# Substitutions in a minibinder against ribonuclease P protein

The target is the protein component of bacterial ribonuclease P.

Target sequence: MLASKYRLKKRMNFARCEIDGRLIQSRSFGVEIYDRKDKDNSRFGFIISTRISKKAVVRNKIKRTISDYIRININMIKNGLDVVFLIKPAILKLNKEQIENEIYEIIIKNLQK

Starting minibinder: SLIRFLRRAARSFRLDGLSEENNRRVKEALQEFYEEVKELPGELAEDPEEIERKAREFLESQREELKDNPKVGRIFLKVALRLAYAPDDYPFAQ

Predicted structure:
Amino acid sequence: MLASKYRLKKRMNFARCEIDGRLIQSRSFGVEIYDRKDKDNSRFGFIISTRISKKAVVRNKIKRTISDYIRININMIKNGLDVVFLIKPAILKLNKEQIENEIYEIIIKNLQK
Amino acid sequence: SLIRFLRRAARSFRLDGLSEENNRRVKEALQEFYEEVKELPGELAEDPEEIERKAREFLESQREELKDNPKVGRIFLKVALRLAYAPDDYPFAQ
């Protein structure tokens, strides 16, 4: 689970990712990335529709799987980014390792120092 | 169907942090995309992966029109993805 300083908050910050962020597409999620061009912590947000699952337990497990992997790898991720994960239904067909492999590829190609 | 959300967004799209010109161009792209997909068969019109695929194909078909302002294409695709995958929480889908 990510510490509060790494969590993207406020509608205006999500809107900035929508307007000015670049989009990276994956099977399990779309990822919007906005470079704030500052030295503060990167921040991570999640859009998980009830269309993915009506069960909050399932949606929270998805969020936890992604955020725990980000937490473990936070030192290789550059600062100053706002990052939004838009979850796709295909994620339900993947195990934890497969989801983490998708996140790893995103980190290596787009987010690493 | 997911097409109804696209129709609504094509009519109402406007982001306050986006210029008037770029708002107009994104809205026009959404309208044109709606015209291309409004006749999709029911199974395809309800499949978010099909809508995403069609949106990416549409964006490629607009490459020449959008090459001078890639921001319009990027916003179009992000909007299309929100409409496909999280329409119930997206203001322009309502």

All structures and binding outcomes here are computed predictions, not measurements.

## Glutamate 49 to leucine, glutamate 52 to threonine, leucine 81 to tyrosine

Do these binder substitutions leave predicted binding unchanged?

Result: No, it falls sharply, so the starting design remains the current lead. There, binder Glu52 forms a salt bridge with target Lys88, Leu81 rests on target Leu23, and Glu49 grazes target Ala90. The mutant cannot be placed reliably, perhaps because it loses the charge pair or crowds the leucine contact.

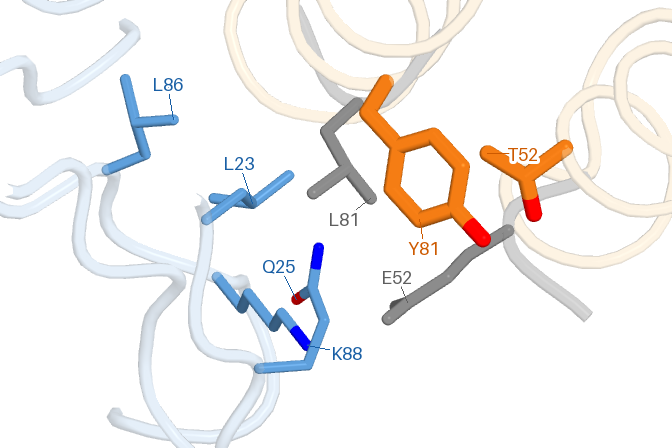
Leucine 81 to tyrosine and glutamate 52 to threonine, with old side chains gray, new ones orange, and target Leu23, Gln25, Leu86 and Lys88 blue. Here and below, any dashes link polar atoms that lie close in one sampled model; some don't hold up in repeat predictions, and the text doesn't count them.

## Arginine 56 to lysine, glutamate 65 to arginine, aspartate 89 to leucine

Does this mutant retain less predicted affinity than the current lead?

Result: No, it holds more and becomes the lead. Binder Asp89 only skims target Ser49, whereas Leu89 settles against target Ile47, a plausible hydrophobic gain. Binder position 56 still meets target Gln25, and 65 has no steady partner. Binder Asp88 also trades its salt bridge with target Arg51 for a hydrogen bond to Ser49. No single substitution can be credited.

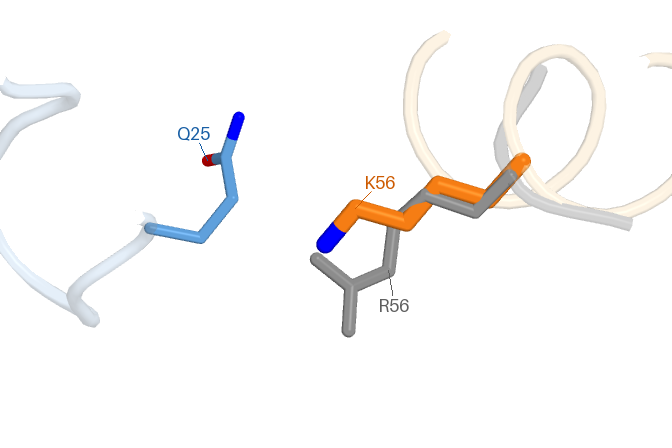
Arginine 56 to lysine, beside target Gln25.

## Leucine 18 to threonine, lysine 71 to isoleucine, tyrosine 85 to aspartate

Would these substitutions make a stronger or weaker binder?

Result: Much weaker, as modelled, with no dependable bound structure. In the lead, binder Tyr85 lies against target Leu86, Lys88 and Pro89, Lys71 meets target Ile19 and pairs with Asp20, and Leu18 brushes target Ile19. Losing both the ring and the salt bridge may explain the drop.

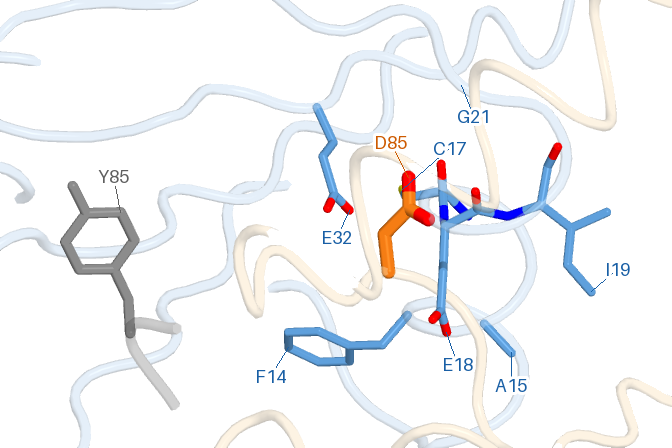
Tyrosine 85 to aspartate, overlaid on the earlier pose, with target Glu18, Ile19 and Glu32 drawn.

## Aspartate 88 to glutamate

Is this mutant expected to bind more tightly or more loosely?

Result: More tightly, and it becomes the lead. Binder Glu88 keeps the hydrogen bond to target Ser49 and now also presses against that residue. The extra methylene probably improves reach while preserving the charge. The gain comes despite binder Arg82 losing a salt bridge with target Glu18.

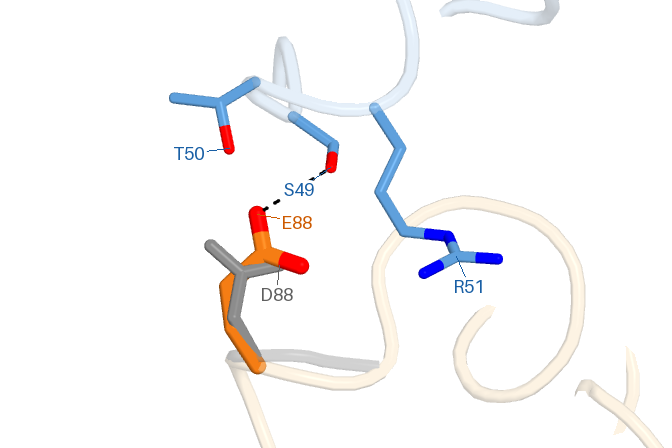
Aspartate 88 to glutamate, beside target Ser49, Thr50 and Arg51.

## Alanine 29 to leucine

Does this substitution leave predicted binding unchanged?

Result: Yes, essentially, and the lead stays. Neither side chain, in the binder's second helix, makes steady contact with the target.

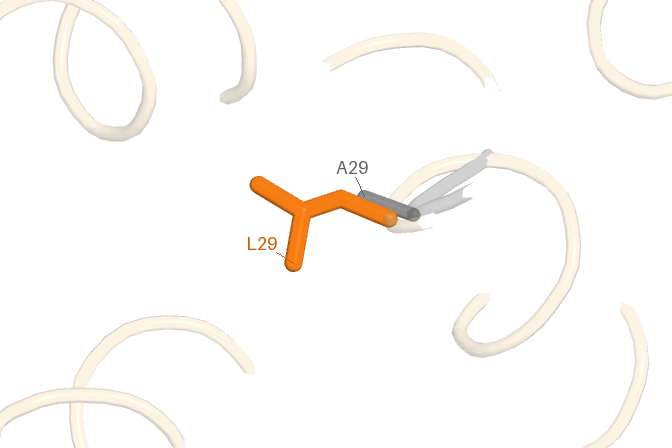
Alanine 29 to leucine, with no target residue nearby.

## Arginine 82 to methionine

Does this mutant retain less predicted affinity than the current lead?

Result: Yes, less, so arginine stays. From the binder's fifth helix, Arg82 leans on target Glu18 and forms a salt bridge with Glu32. Methionine instead meets target Ile47 and Leu86, while binder Leu89 loses Ile47. New hydrogen bonds from binder Arg74 and Glu88 to the target backbone apparently cannot make up for the lost charge pair.

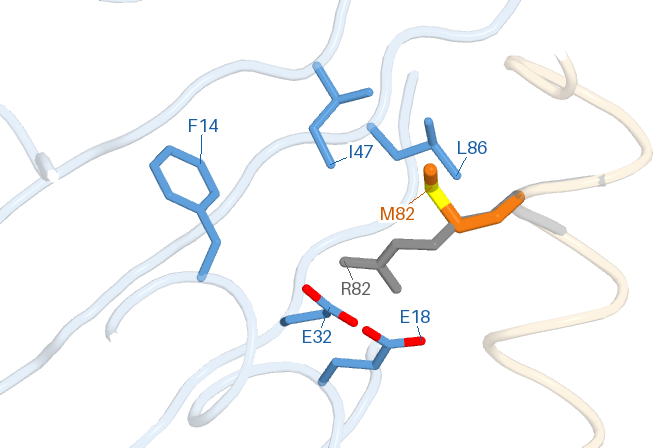
Arginine 82 to methionine, with target Glu18, Glu32, Ile47 and Leu86.

## Serine 12 to asparagine

Would this substitution strengthen or weaken predicted binding?

Result: Neither; it is comparable, and the lead stands. Position 12, in the binder's first helix, has no steady partner either way. Elsewhere, binder Leu18 gains contact with target Ile19, and Arg82 a salt bridge with target Glu18, without evident benefit.

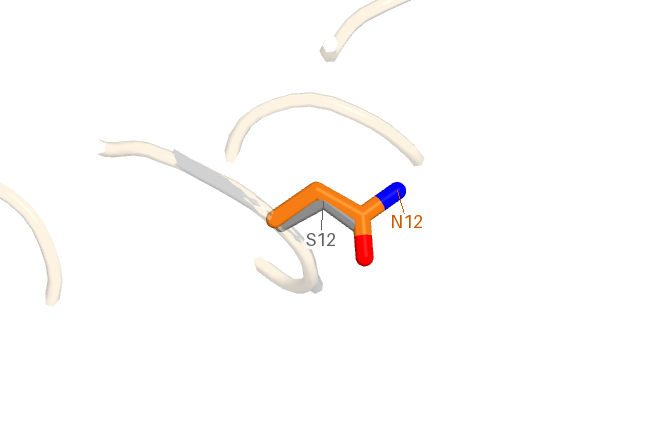
Serine 12 to asparagine, with no target residue nearby.

## Lysine 71 to glutamate, arginine 82 to lysine, tyrosine 90 to phenylalanine

Is computed binding unchanged by these substitutions?

Result: No, it drops steeply, and none is kept. Binder Glu71 puts a negative charge beside target Asp20, probably turning attraction into repulsion. Phe90 lacks tyrosine's hydroxyl and loses both the hydrogen bond and the packing with target Glu18. Lys82 pairs with target Glu18 and Glu32, so it seems the least likely culprit.

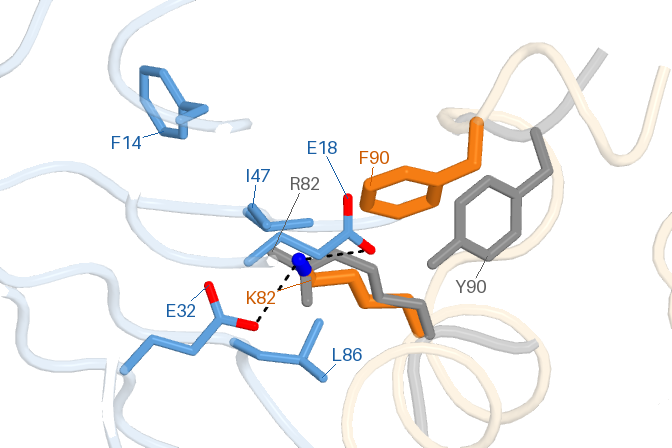
Arginine 82 to lysine and tyrosine 90 to phenylalanine, with target Glu18, Glu32 and Ile47.

## Leucine 15 to lysine, glutamate 49 to glycine, tyrosine 85 to tryptophan

Does this mutant hold less predicted affinity than the current lead?

Result: Yes, far less, and its placement is uncertain. Lysine adds charge where binder Leu15 touches target Glu18 and Ile19. Tryptophan may be too bulky for Tyr85's site by target Leu86, Lys88 and Pro89. Binder Glu49 hardly contacts the target, but glycine could loosen its helix.

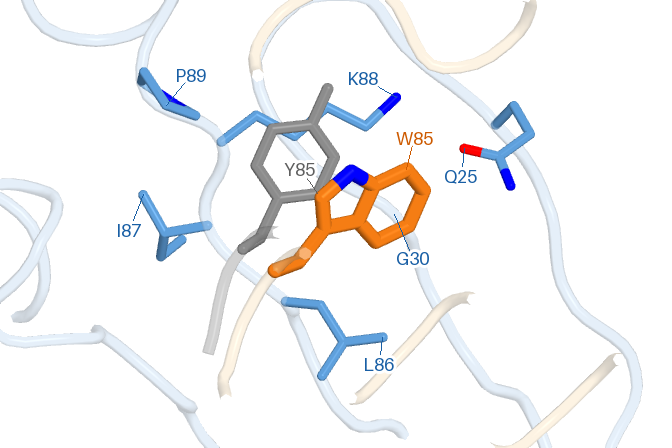
Tyrosine 85 to tryptophan, with target Leu86, Lys88 and Pro89.

## Glycine 17 to leucine, lysine 78 to asparagine, leucine 81 to serine

Would you expect a stronger or weaker binder?

Result: Weaker, by prediction, so the lead stays. Binder Lys78 hydrogen-bonds to the target backbone at Cys17, Glu18 and Gly21. The shorter asparagine loses the Cys17 bond and the contacts with target Leu23 and Glu32, while Ser81 scarcely reaches Leu81's partner, target Leu23. These losses seem to outweigh gains such as binder Leu17 meeting target Ala15 and Ile19.

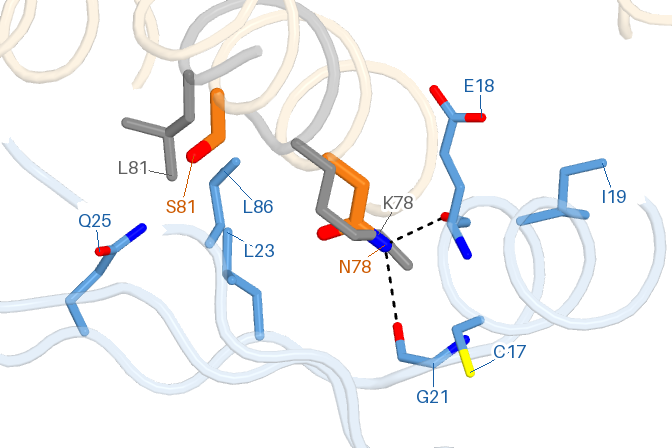
Lysine 78 to asparagine and leucine 81 to serine, with target Cys17, Glu18, Gly21 and Leu23.

## Tyrosine 85 to arginine

Is this mutant predicted to bind more tightly or more loosely?

Result: Far more loosely, with no convincing bound arrangement. This substitution isolates binder Tyr85, in the fifth helix. Its ring probably offers target Leu86, Lys88 and Pro89 a flat surface that flexible arginine cannot match, and Lys88 may repel the added positive charge.

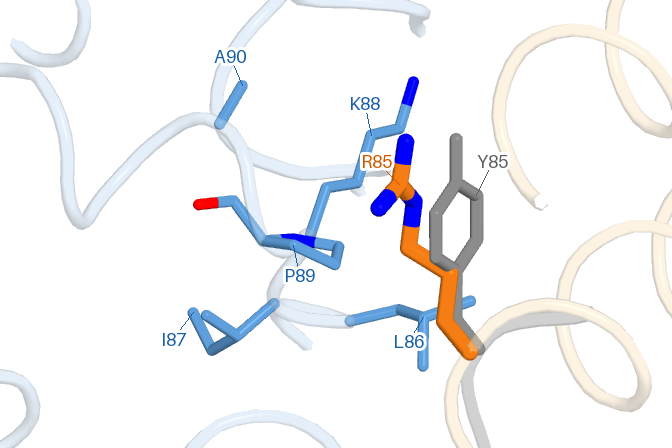
Tyrosine 85 to arginine, overlaid on the earlier pose, with target Leu86, Lys88 and Pro89.

## Lysine 71 to histidine, isoleucine 75 to histidine, tyrosine 85 to lysine

Do these substitutions leave modelled binding unchanged?

Result: No, it falls greatly, and no reliable complex emerges. Binder Tyr85's ring is again missing. Histidine, polar and mostly neutral, is also probably a poor replacement for Lys71 beside target Asp20 or Ile75 against target Ile19.

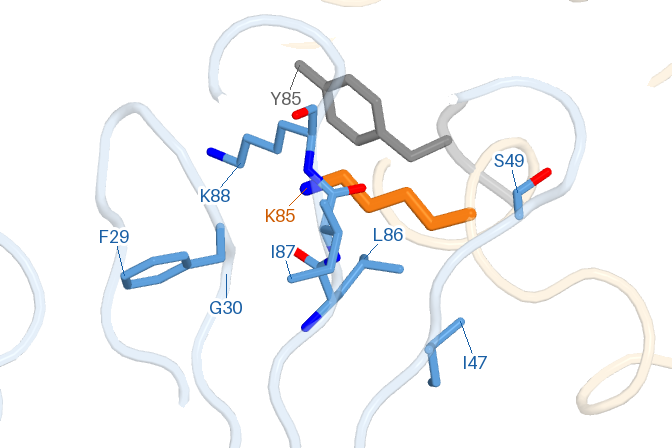
Tyrosine 85 to lysine, overlaid on the earlier pose, with target Ile47, Leu86 and Lys88.

## Serine 12 to asparagine, isoleucine 75 to valine, phenylalanine 92 to tyrosine

Does this mutant retain less predicted affinity than the current lead?

Result: No, it holds more, and all three are carried forward. Binder Phe92 has no steady partner, but Tyr92, with its added hydroxyl, hydrogen-bonds to target Glu18 as binder Tyr90 lets go. Val75 keeps the contact with target Ile19, and Asn12 stays out of the interface. Binder Lys78 gains a bond to the backbone of target Ile19, and Arg82 a salt bridge with target Glu18. Tyr92 is a plausible contributor, though untested alone.

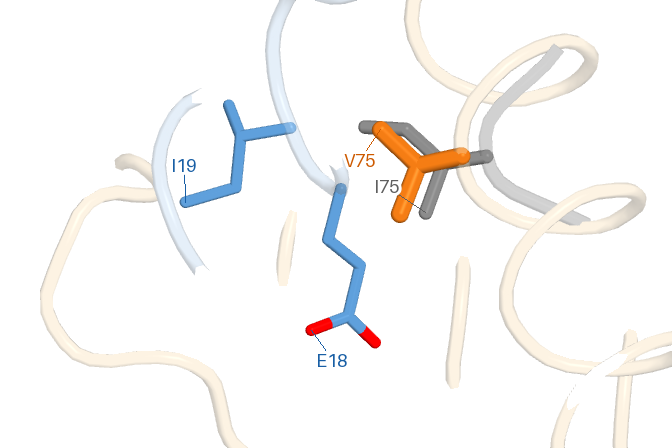
Isoleucine 75 to valine, beside target Glu18 and Ile19.

## Glutamate 52 to aspartate, lysine 78 to arginine, tyrosine 85 to aspartate

Would these substitutions strengthen or weaken predicted binding?

Result: They weaken it greatly, leaving the binder's position unresolved. Losing Tyr85's ring could suffice. The shorter Asp52 may also fall short of target Lys88, and Arg78 may fit poorly where lysine bonds to the target backbone.

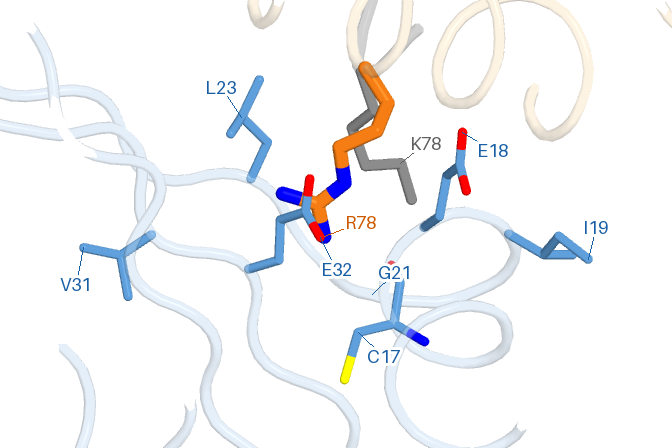
Lysine 78 to arginine, overlaid on the earlier pose, with target Cys17, Glu18, Ile19 and Gly21.

## Glutamate 88 to lysine

Is this mutant expected to bind more tightly or more loosely?

Result: More loosely, so glutamate stays. From a binder loop, Glu88 hydrogen-bonds to target Ser49 and the backbone of Thr50, whereas Lys88 finds no lasting partner. Lysine's charged side chain cannot accept hydrogen bonds, and nearby target Arg51 may repel it.

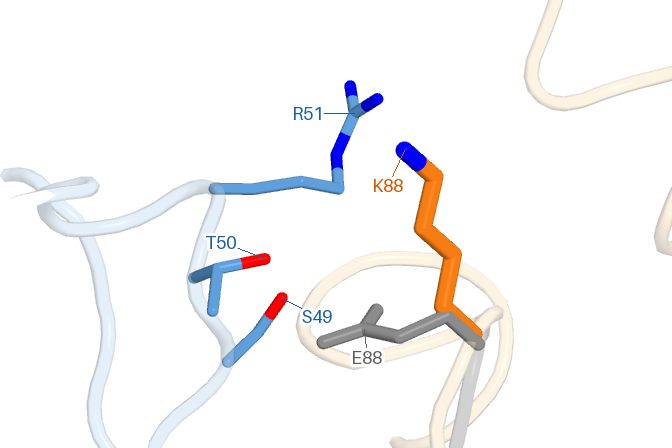
Glutamate 88 to lysine, with target Ser49, Thr50 and Arg51.

## Leucine 18 to phenylalanine, lysine 56 to arginine, lysine 71 to aspartate

Does predicted binding stay the same?

Result: No, it goes down, and the lead stands. Binder Asp71 loses the salt bridge with target Asp20, and Arg56 only grazes target Gln25, to which Lys56 hydrogen-bonds. Phe18 touches target Ile19 as leucine does, so the polar losses are the likelier cause.

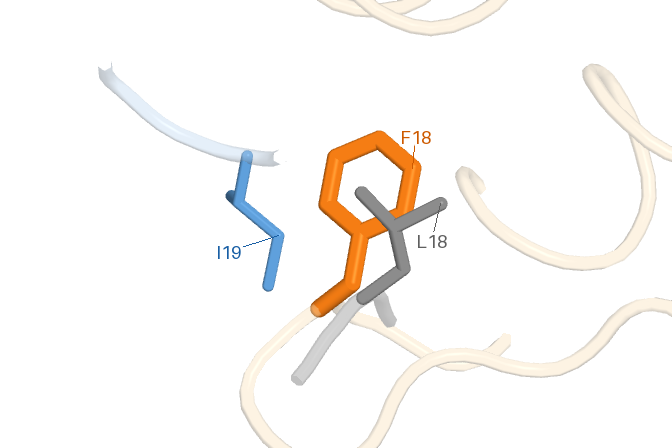
Leucine 18 to phenylalanine, beside target Ile19.

## Leucine 89 to methionine

Does this mutant retain less predicted affinity than the current lead?

Result: No, about the same, so leucine stays. Binder Leu89 by now only brushes target Ile47, Ile48 and Ser49. Methionine sits more firmly against Ile47 and Ser49, so the contacts do not explain the lack of gain.

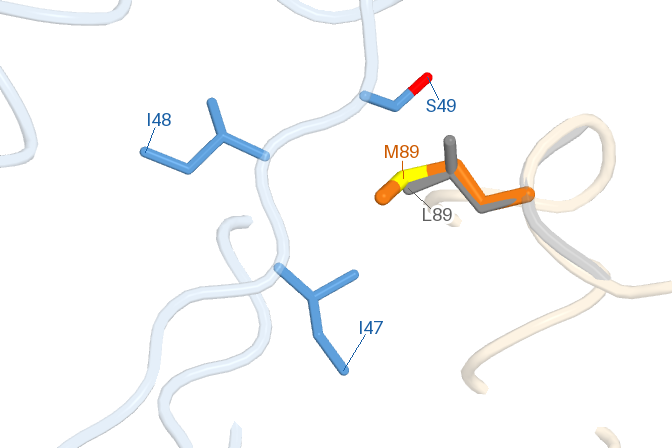
Leucine 89 to methionine, with target Ile47, Ile48 and Ser49.

## What does this target want from a binder?

The best design carries Asn12, Lys56, Arg65, Val75, Glu88, Leu89 and Tyr92. It is predicted to bind far better than the start, with a confidently modelled interface.

Its sequence: SLIRFLRRAARNFRLDGLSEENNRRVKEALQEFYEEVKELPGELAEDPEEIERKAKEFLESQRERLKDNPKVGRVFLKVALRLAYAPELYPYAQ

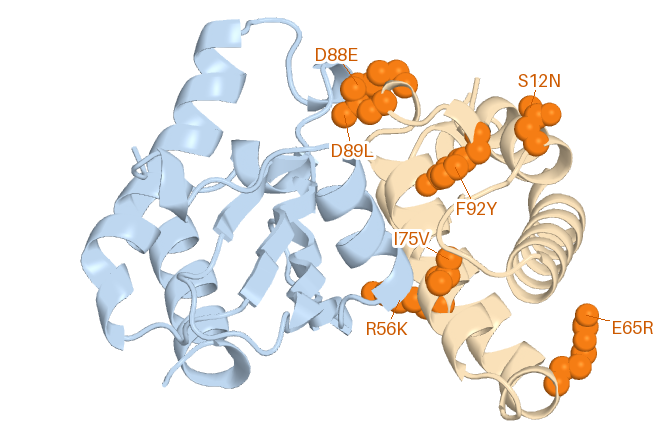
The final complex, with the target pale blue, the binder pale orange and side chains that differ from the start as orange spheres.

The predictions favor an interface built on the binder's fifth helix. Single substitutions support tyrosine at 85, against target Leu86, Lys88 and Pro89, and a positive side chain at 82, facing target Glu18 and Glu32. Combined substitutions suggest, less directly, keeping Lys78 for the target backbone, Lys71 for target Asp20, and aliphatic residues at 75 and 81 for target Ile19 and Leu23.

In the following loop, they favor glutamate at 88 over aspartate or lysine, reaching target Ser49 and Thr50, and probably a tyrosine at 90 or 92 for target Glu18. Binder Leu15 and Leu18 also cover target Ile19, while Glu52 and Lys56 engage target Lys88 and Gln25, though none is tested alone.

The predictions argue against replacing binder Tyr85, removing the charge at 82, or reversing it at 71 or 88. Lone substitutions away from the interface, at 12 and 29, bring no predicted gain.